# Reading the interface between a nanobody and virulence-associated protein A

A phenylalanine sits among the helices at this site on virulence-associated protein A from Hyphomicrobiales. Around it are other hydrophobic side chains, a cluster of glutamates and the protein's N-terminal segment.

Target sequence: MKNYIAIHPGEILREEYLKEYALSAYALAKALNVPRTRIERIVAENSRITPDTALRLASFFDTTAEFWLNMQAAYDVSVLQAEKADEFSKISKFECRV

Starting nanobody: QVKLQESGGGLVQPGGSLRLSCASSVPVSRIITVGWYRQAPGKQRELVAGIRRSGETNYADSVKGRFTISRDDAKNTVFLQMNSLTTEDTAVYYCNAHLFENGRLPNYWGQGTQVTVSS

Folding the sequences together gives this model.
Amino acid sequence: MKNYIAIHPGEILREEYLKEYALSAYALAKALNVPRTRIERIVAENSRITPDTALRLASFFDTTAEFWLNMQAAYDVSVLQAEKADEFSKISKFECRV
Amino acid sequence: QVKLQESGGGLVQPGGSLRLSCASSVPVSRIITVGWYRQAPGKQRELVAGIRRSGETNYADSVKGRFTISRDDAKNTVFLQMNSLTTEDTAVYYCNAHLFENGRLPNYWGQGTQVTVSS
């Protein structure tokens, strides 16, 4: 099962920030001093938000870096759980001995 | 602030149908994703179906072809049409919605509605 309810940070950046403020990916990339393709890939949901990008976004949009990074981590966990559930279920729980 | 209320559950015979509703106190057009989850006694809550703001839908393999998720922006409601029900579908069904609010991504759960499939 694909996890279509996981929210990629690129959707939030695109829909809640860029569209809301009428900013292009190009204009944002210039403002953040990063390559245009970095922003384009993120808003297309084809690339992860790195800590470097999260810190730049936090400065520009007055968010925290953790807002972006926690969203990315939640997305990654959701995708992996959907893709590899059987593999993870085979890991035995740690048993603490006296 | 955001309230979700499920309805439409009940007792139904195998092969029957039910339509669940998740009514929202905010416009459903503002909701990023809505998911229907279910939890049978002694089991973990599992995703059954989801619908994104874009209209894109997804389904668990166990319900694909039998269940249909949809939304009606005018009624502020998301629906789950459940057909060809079996006893394996017996569970409490919950809706969950993710929103963007004040720079945060909160999610909200409804109270749940019981679905029981038995002869």
């Amino acid at each position: 099962m694909k996890n279509y309810i996981a929210i990629h940070p690129g959707e939030i950046l695109r829909e809640e920030y860029l569209k809301e403020y009428a900013l292009s990916a190009y204009a944002l990339a210039k403002a953040l001093n990063v390559p245009r393709t970095r922003i384009e890939r993120i808003v297309a949901e084809n690339s992860r938000i790195t800590p470097d990008t999260a810190l730049r976004l936090a400065s520009f949009f007055d968010t925290t870096a953790e807002f972006w990074l926690n969203m990315q981590a939640a997305y990654d966990v959701s995708v992996l759980q959907a893709e590899k559930a059987d593999e993870f279920s085979k890991i035995s729980k740690f048993e603490c001995r006296v | 602030q955001v309230k979700l209320q499920e309805s439409g559950g009940g007792l139904v015979q195998p092969g029957g149908s039910l339509r669940l509703s998740c009514a929202s106190s905010v416009p459903v057009s503002r909701i990023i994703t809505v998911g229907w989850y279910r939890q049978a006694p002694g089991k973990q809550r599992e995703l059954v179906a989801g619908i994104r703001r874009s209209g894109e839908t997804n389904y668990a393999d166990s319900v694909k072809g039998r269940f249909t998720i949809s939304r009606d922006d005018a009624k502020n409601t998301v629906f789950l049409q459940m057909n060809s029900l079996t006893t394996e579908d017996t569970a409490v069904y919950y809706c969950n919605a993710h929103l963007f609010e004040n720079g945060r991504l909160p999610n909200y759960w409804g109270q749940g509605t019981q679905v029981t499939v038995s002869s």

The structures here are computational predictions, and each outcome comes from evaluating the modelled interface rather than from an experiment. Numbering runs sequentially along each chain, without an antibody scheme.

Initially, nanobody Thr33 and Leu47 rest against target Ile5, while Ile32 and His98 meet target Ile7. In CDR2, Arg52 and Arg53 pair with target glutamates, and in CDR3, Phe100 and Leu105 lie against the target's helices. Each mutant is compared with the reference, meaning the best design so far.

## G103L

Gly103 in CDR3 only grazes target Tyr17 and Phe67. With leucine here, the mutant scores above the starting design and becomes the reference.

Leu103 lies against target Thr63 and Phe67, probably covering surface that glycine leaves open. That apparently outweighs two losses: nanobody Leu105 leaves target Phe67, and Arg53 gives up its salt bridge to target Glu11.

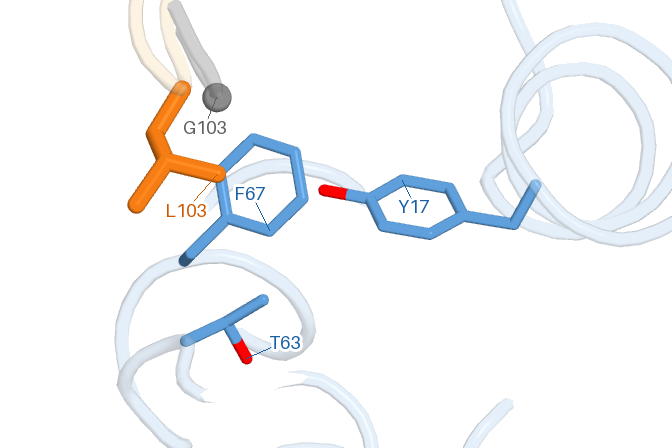
G103L near target Tyr17, Thr63 and Phe67, with the old side chain gray, the new one orange and target residues blue. These views use one predicted model apiece and draw its polar contacts as dashes; the text goes by what most predictions agree on, which may be fewer bonds.

## I32V and R53K

Ile32 in CDR1 touches target Ile7, Ile12 and Glu16, and Arg53 in CDR2 forms a salt bridge with that glutamate. The pair of substitutions is predicted to be helpful, and both are kept.

Val32 retains only the contact with target Ile12, while Lys53 preserves the bridge. The contacts don't explain the gain, and neither substitution can be credited separately.

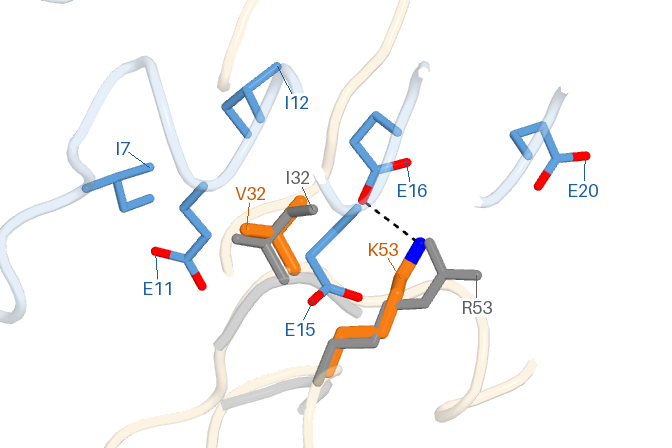
I32V and R53K beside target Ile7, Glu11, Ile12 and Glu16.

## N58E

Asn58 in CDR2 has no stable partner on the target. The modelled interface improves with glutamate, so this mutant takes over as the reference.

Glu58 makes a salt bridge with target Lys2. Nanobody Leu47 now also leans on that lysine and forms a backbone-to-backbone hydrogen bond with it, and framework Glu46 meets target Met1. The charge pair plausibly anchors the target's N-terminus along the framework.

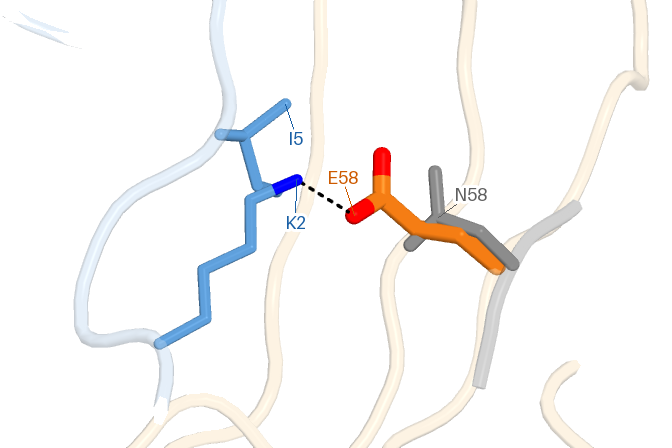
N58E with target Lys2 and Ile5.

## F100L

Phe100 in CDR3 spans target Ile12, Glu16, Tyr17 and Phe67. Leucine is predicted to be harmless but no better, leaving the reference unchanged.

Leu100 reaches just target Glu16 and Phe67, so the aromatic ring seems dispensable.

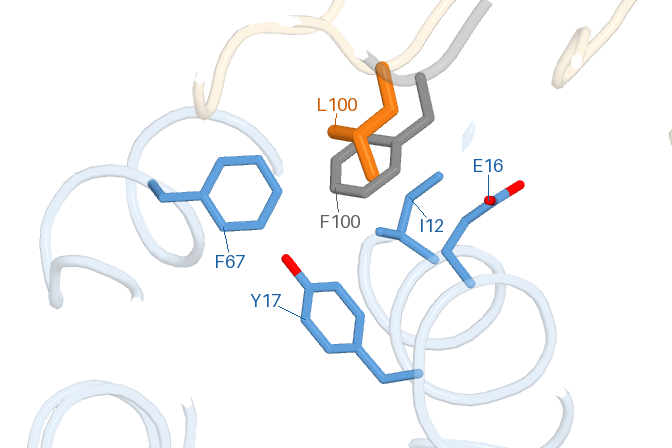
F100L among target Ile12, Glu16, Tyr17 and Phe67.

## V32H

Val32 rests on target Ile12. The histidine mutant is expected to be a weaker binder and is set aside.

His32 touches target Ile7, Glu11 and Ile12, while neighbouring Thr33 loses target Ile7. Despite its wider reach, a polar ring may fit this largely hydrophobic spot less well than an aliphatic side chain.

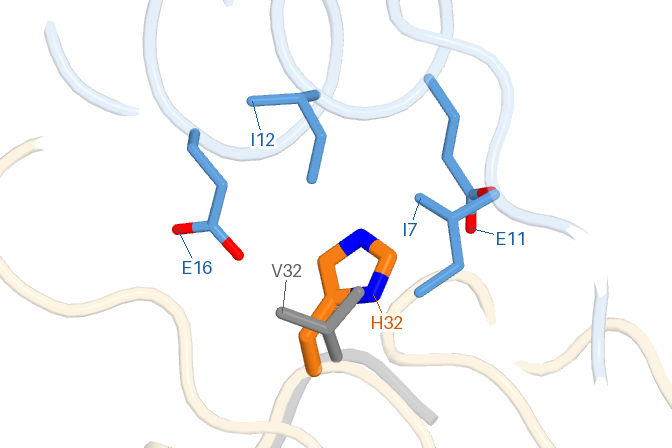
V32H beside target Ile7, Glu11, Ile12 and Glu16.

## I31L, H98I and F100L

Ile31 in CDR1 makes no lasting target contact. In CDR3, His98 touches target Ile7, and Phe100 covers target Ile12, Glu16, Tyr17 and Phe67. This mutant scores above the reference, and all three substitutions carry forward.

Leu31 remains unengaged, Ile98 stays on target Ile7, and Leu100 keeps target Glu16 and Phe67. Framework Tyr37 gains target Tyr4, while Leu105 loses target Ile7 and Ile12. A better hydrophobic match at position 98 is a reasonable guess, since F100L alone changes little, but nothing isolates it.

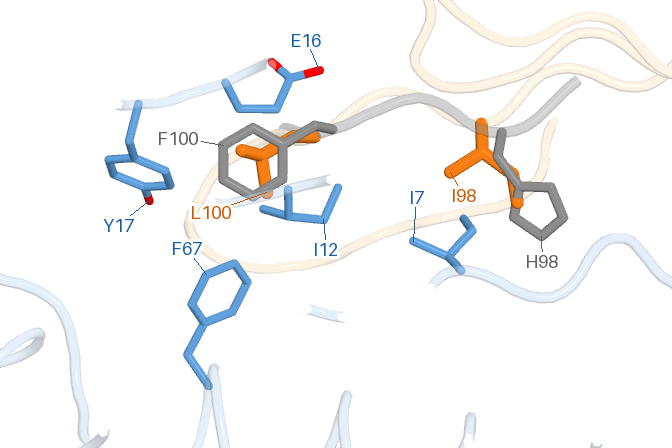
H98I and F100L against target Ile7, Ile12, Glu16, Tyr17 and Phe67.

## K53Y

Lys53 holds the salt bridge to target Glu16. Tyrosine is predicted to be very harmful, and lysine stays.

Tyr53 lies across target Glu11, Glu15 and Glu16 but brings no positive charge. Touching this acidic patch is apparently a poor substitute for pairing with it.

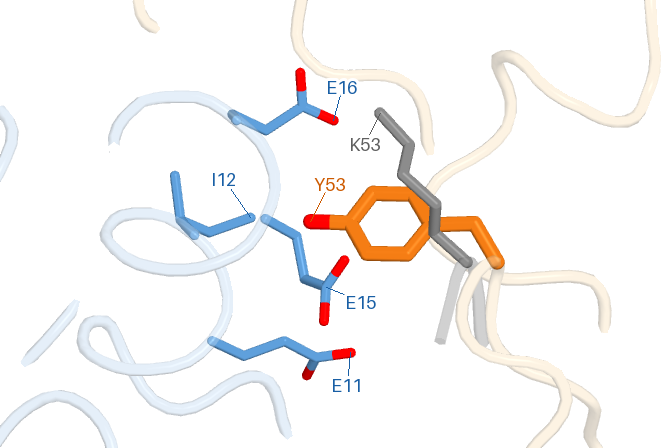
K53Y facing target Glu11, Ile12, Glu15 and Glu16.

## T33V

Thr33 in CDR1 sits against target Ile5 and Ile7. Valine scores about level with it and is not adopted.

Val33 keeps only target Ile5. The two side chains are similar in shape, and the hydroxyl appears to matter little.

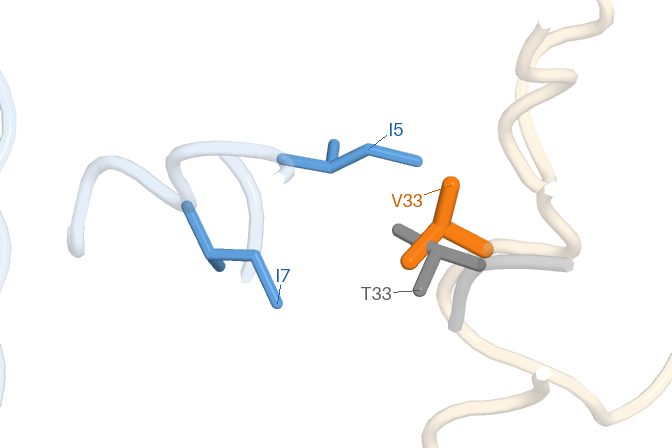
T33V next to target Ile5 and Ile7.

## R52Y and L100F

Arg52 in CDR2 hydrogen-bonds to the backbone of target Ala6 and lies along target Glu11, forming a salt bridge. Leu100 touches target Glu16 and Phe67. The modelled interface deteriorates sharply, so neither substitution is kept.

Tyr52 retains the backbone bond and touches target Ile5 and Glu11, but the bridge is gone. Phe100 regains target Ile12 and Tyr17. Phenylalanine and leucine were interchangeable earlier, which makes the lost charge at position 52 the likelier cause.

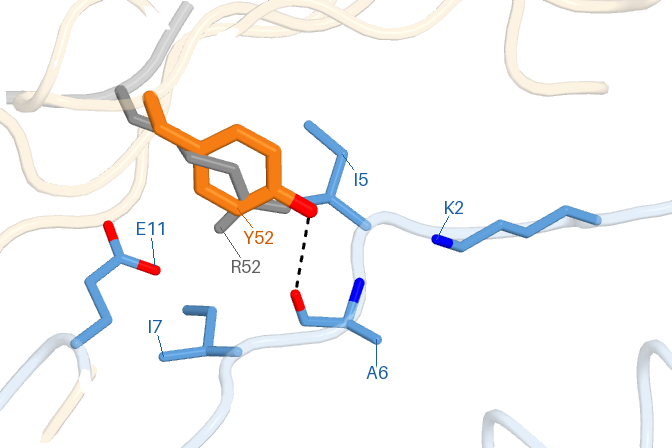
R52Y with target Ile5, Ala6, Ile7 and Glu11.

## R30K

Arg30 in CDR1 just brushes target Glu16. Lysine makes no appreciable difference to the prediction, and the reference stands.

Lys30 finds no steady partner, as might be expected at the edge of the interface.

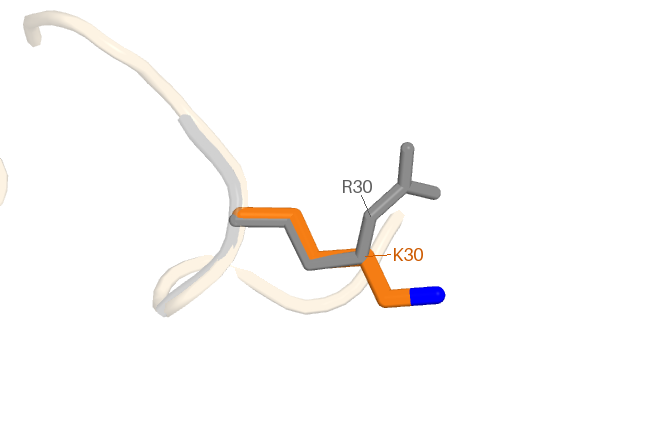
R30K, with no target residue near enough to be drawn.

## R104Q

Arg104 in CDR3 has only a marginal contact with target Phe67. The glutamine mutant scores below the reference and is dropped.

Gln104 meets target Asn70, but nanobody Leu103 loses target Thr63, Leu105 loses target Met71, and Tyr37 loses target Tyr4. Arginine may help indirectly, by keeping the loop positioned for its neighbours.

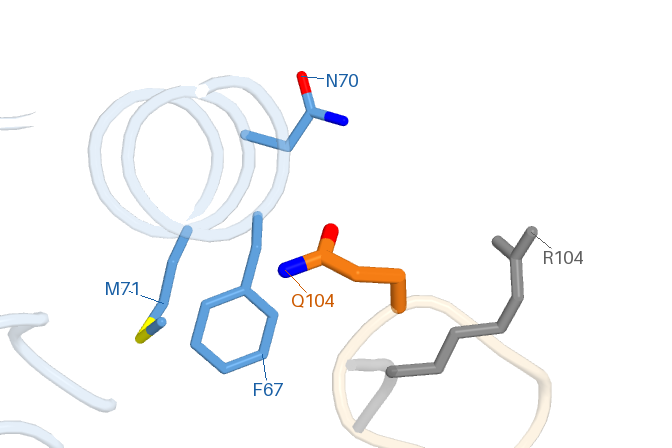
R104Q near target Phe67, Asn70 and Met71, with the old binder laid onto the new pose.

## R30E, S54T and L100N

Arg30 skims target Glu16, Ser54 in CDR2 skims target Glu15, and Leu100 contacts target Glu16 and Phe67. Together the substitutions are predicted to be harmful, and none is retained.

Glu30 has no stable contact, Thr54 rests on target Glu15, and Asn100 keeps only target Glu16. Nanobody Leu103 also loses target Phe67, although Leu105 picks it up. Polarity at position 100 or negative charge near the acidic patch could be responsible, but the effects can't be separated.

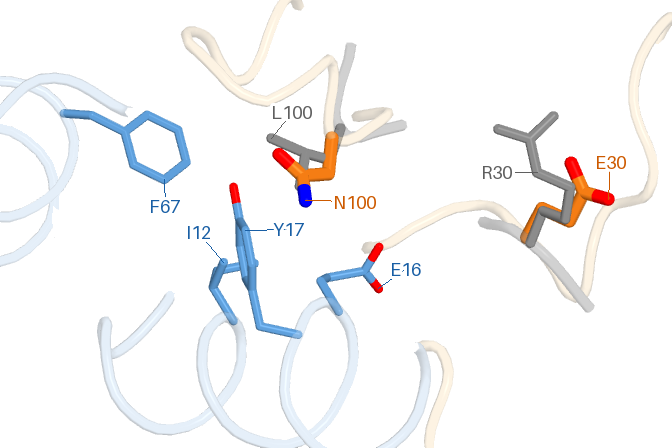
L100N and R30E, with target Ile12, Glu16, Tyr17 and Phe67.

## S54R

Ser54 lies barely within reach of target Glu15. With arginine, the mutant is expected to be a much weaker binder, so serine remains.

Arg54 does form a salt bridge with target Glu15, but it also comes close to target Arg14. Repulsion between the positive charges may outweigh the new pair.

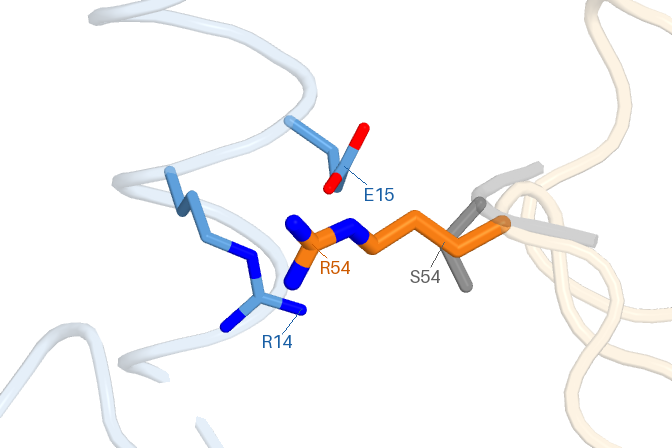
S54R beside target Arg14 and Glu15.

## R52H and R104Q

Arg52 engages the target's Ala6 backbone and Glu11 side chain, while Arg104 grazes target Phe67. This mutant scores far below the reference and is discarded.

His52 touches target Ile5 and hydrogen-bonds to target Glu11, but loses both the salt bridge and the backbone bond. Gln104 hardly reaches target Asn70, and nanobody Glu56 ends up near the like-charged target Glu45. R104Q alone costs less, suggesting that losing Arg52 adds to the damage.

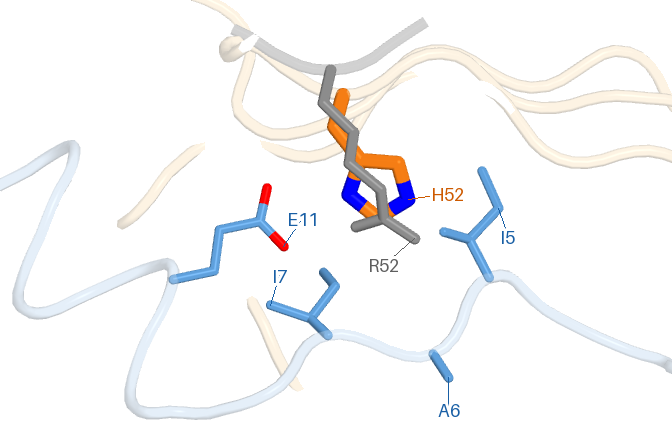
R52H with target Ile5, Ala6, Ile7 and Glu11.

## G35R

Gly35 in CDR1 makes only faint contact with target Ile5. Arginine is predicted to be severely harmful and is not kept.

Arg35 hydrogen-bonds to the backbone of target Ile5, but nanobody Thr33 loses that residue, and Tyr37 loses target Asn3 and Tyr4. The long side chain probably takes up room the target's N-terminal segment needs.

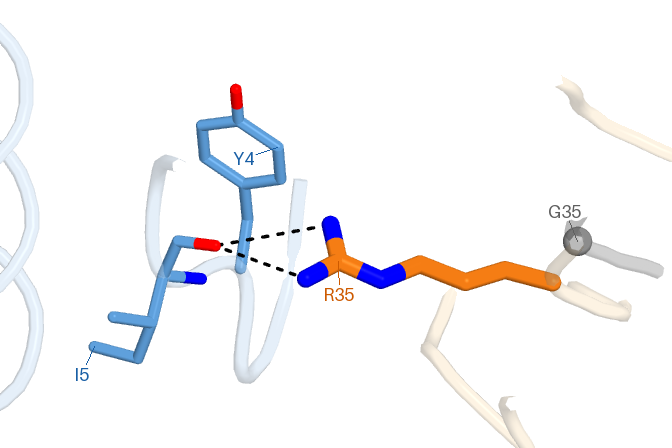
G35R next to target Tyr4 and Ile5.

## G50R

Gly50 in CDR2 is also only lightly in touch with target Ile5. With arginine, the modelled interface deteriorates greatly, and the reference holds.

Arg50 scarcely engages target Tyr4 and Ile5. Meanwhile nanobody Thr33 loses target Ile5, Glu46 loses target Met1, and Leu47 loses its backbone bond to target Lys2. Added bulk again seems to displace the segment.

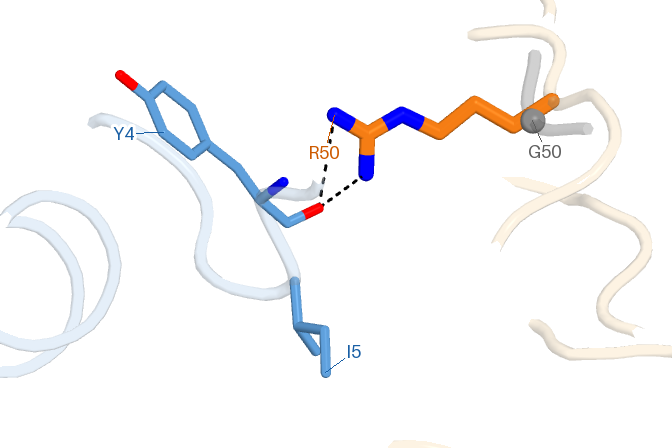
G50R next to target Tyr4 and Ile5.

## What this target wants from a binder

The best design is the I31L, H98I and F100L mutant, which also inherits G103L, I32V, R53K and N58E. It scores far above the start, and its interface is predicted with confidence.

Final sequence: QVKLQESGGGLVQPGGSLRLSCASSVPVSRLVTVGWYRQAPGKQRELVAGIRKSGETEYADSVKGRFTISRDDAKNTVFLQMNSLTTEDTAVYYCNAILLENLRLPNYWGQGTQVTVSS

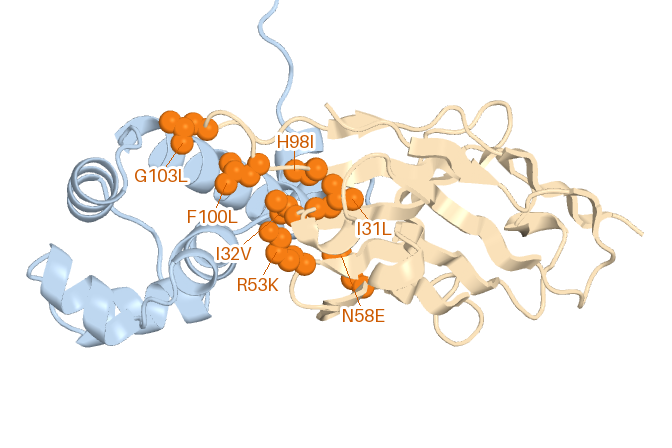
The whole final complex, with the target pale blue, the binder pale orange and side chains that differ from the start as orange spheres.

The predictions favor three charge pairs: nanobody Arg52 with target Glu11, a positive residue at 53 with target Glu16, and nanobody Glu58 with target Lys2.

They also favor hydrophobic cover, with nanobody Val32 on target Ile12, Ile98 on target Ile7, Leu103 on target Thr63 and Phe67, and Leu105 on target Met71. Nanobody position 100 accepts leucine or phenylalanine, and position 33 takes threonine or valine. Framework Tyr37, Glu46 and Leu47 hold the target's N-terminal segment, which appears to need the space left by nanobody Gly35 and Gly50.

The models argue against arginine at those glycines or at position 54, rings in place of the positive charges at 52 and 53, histidine at 32, and glutamine at 104. A new contact appears to be worth little if it costs a charge pair or displaces its neighbours.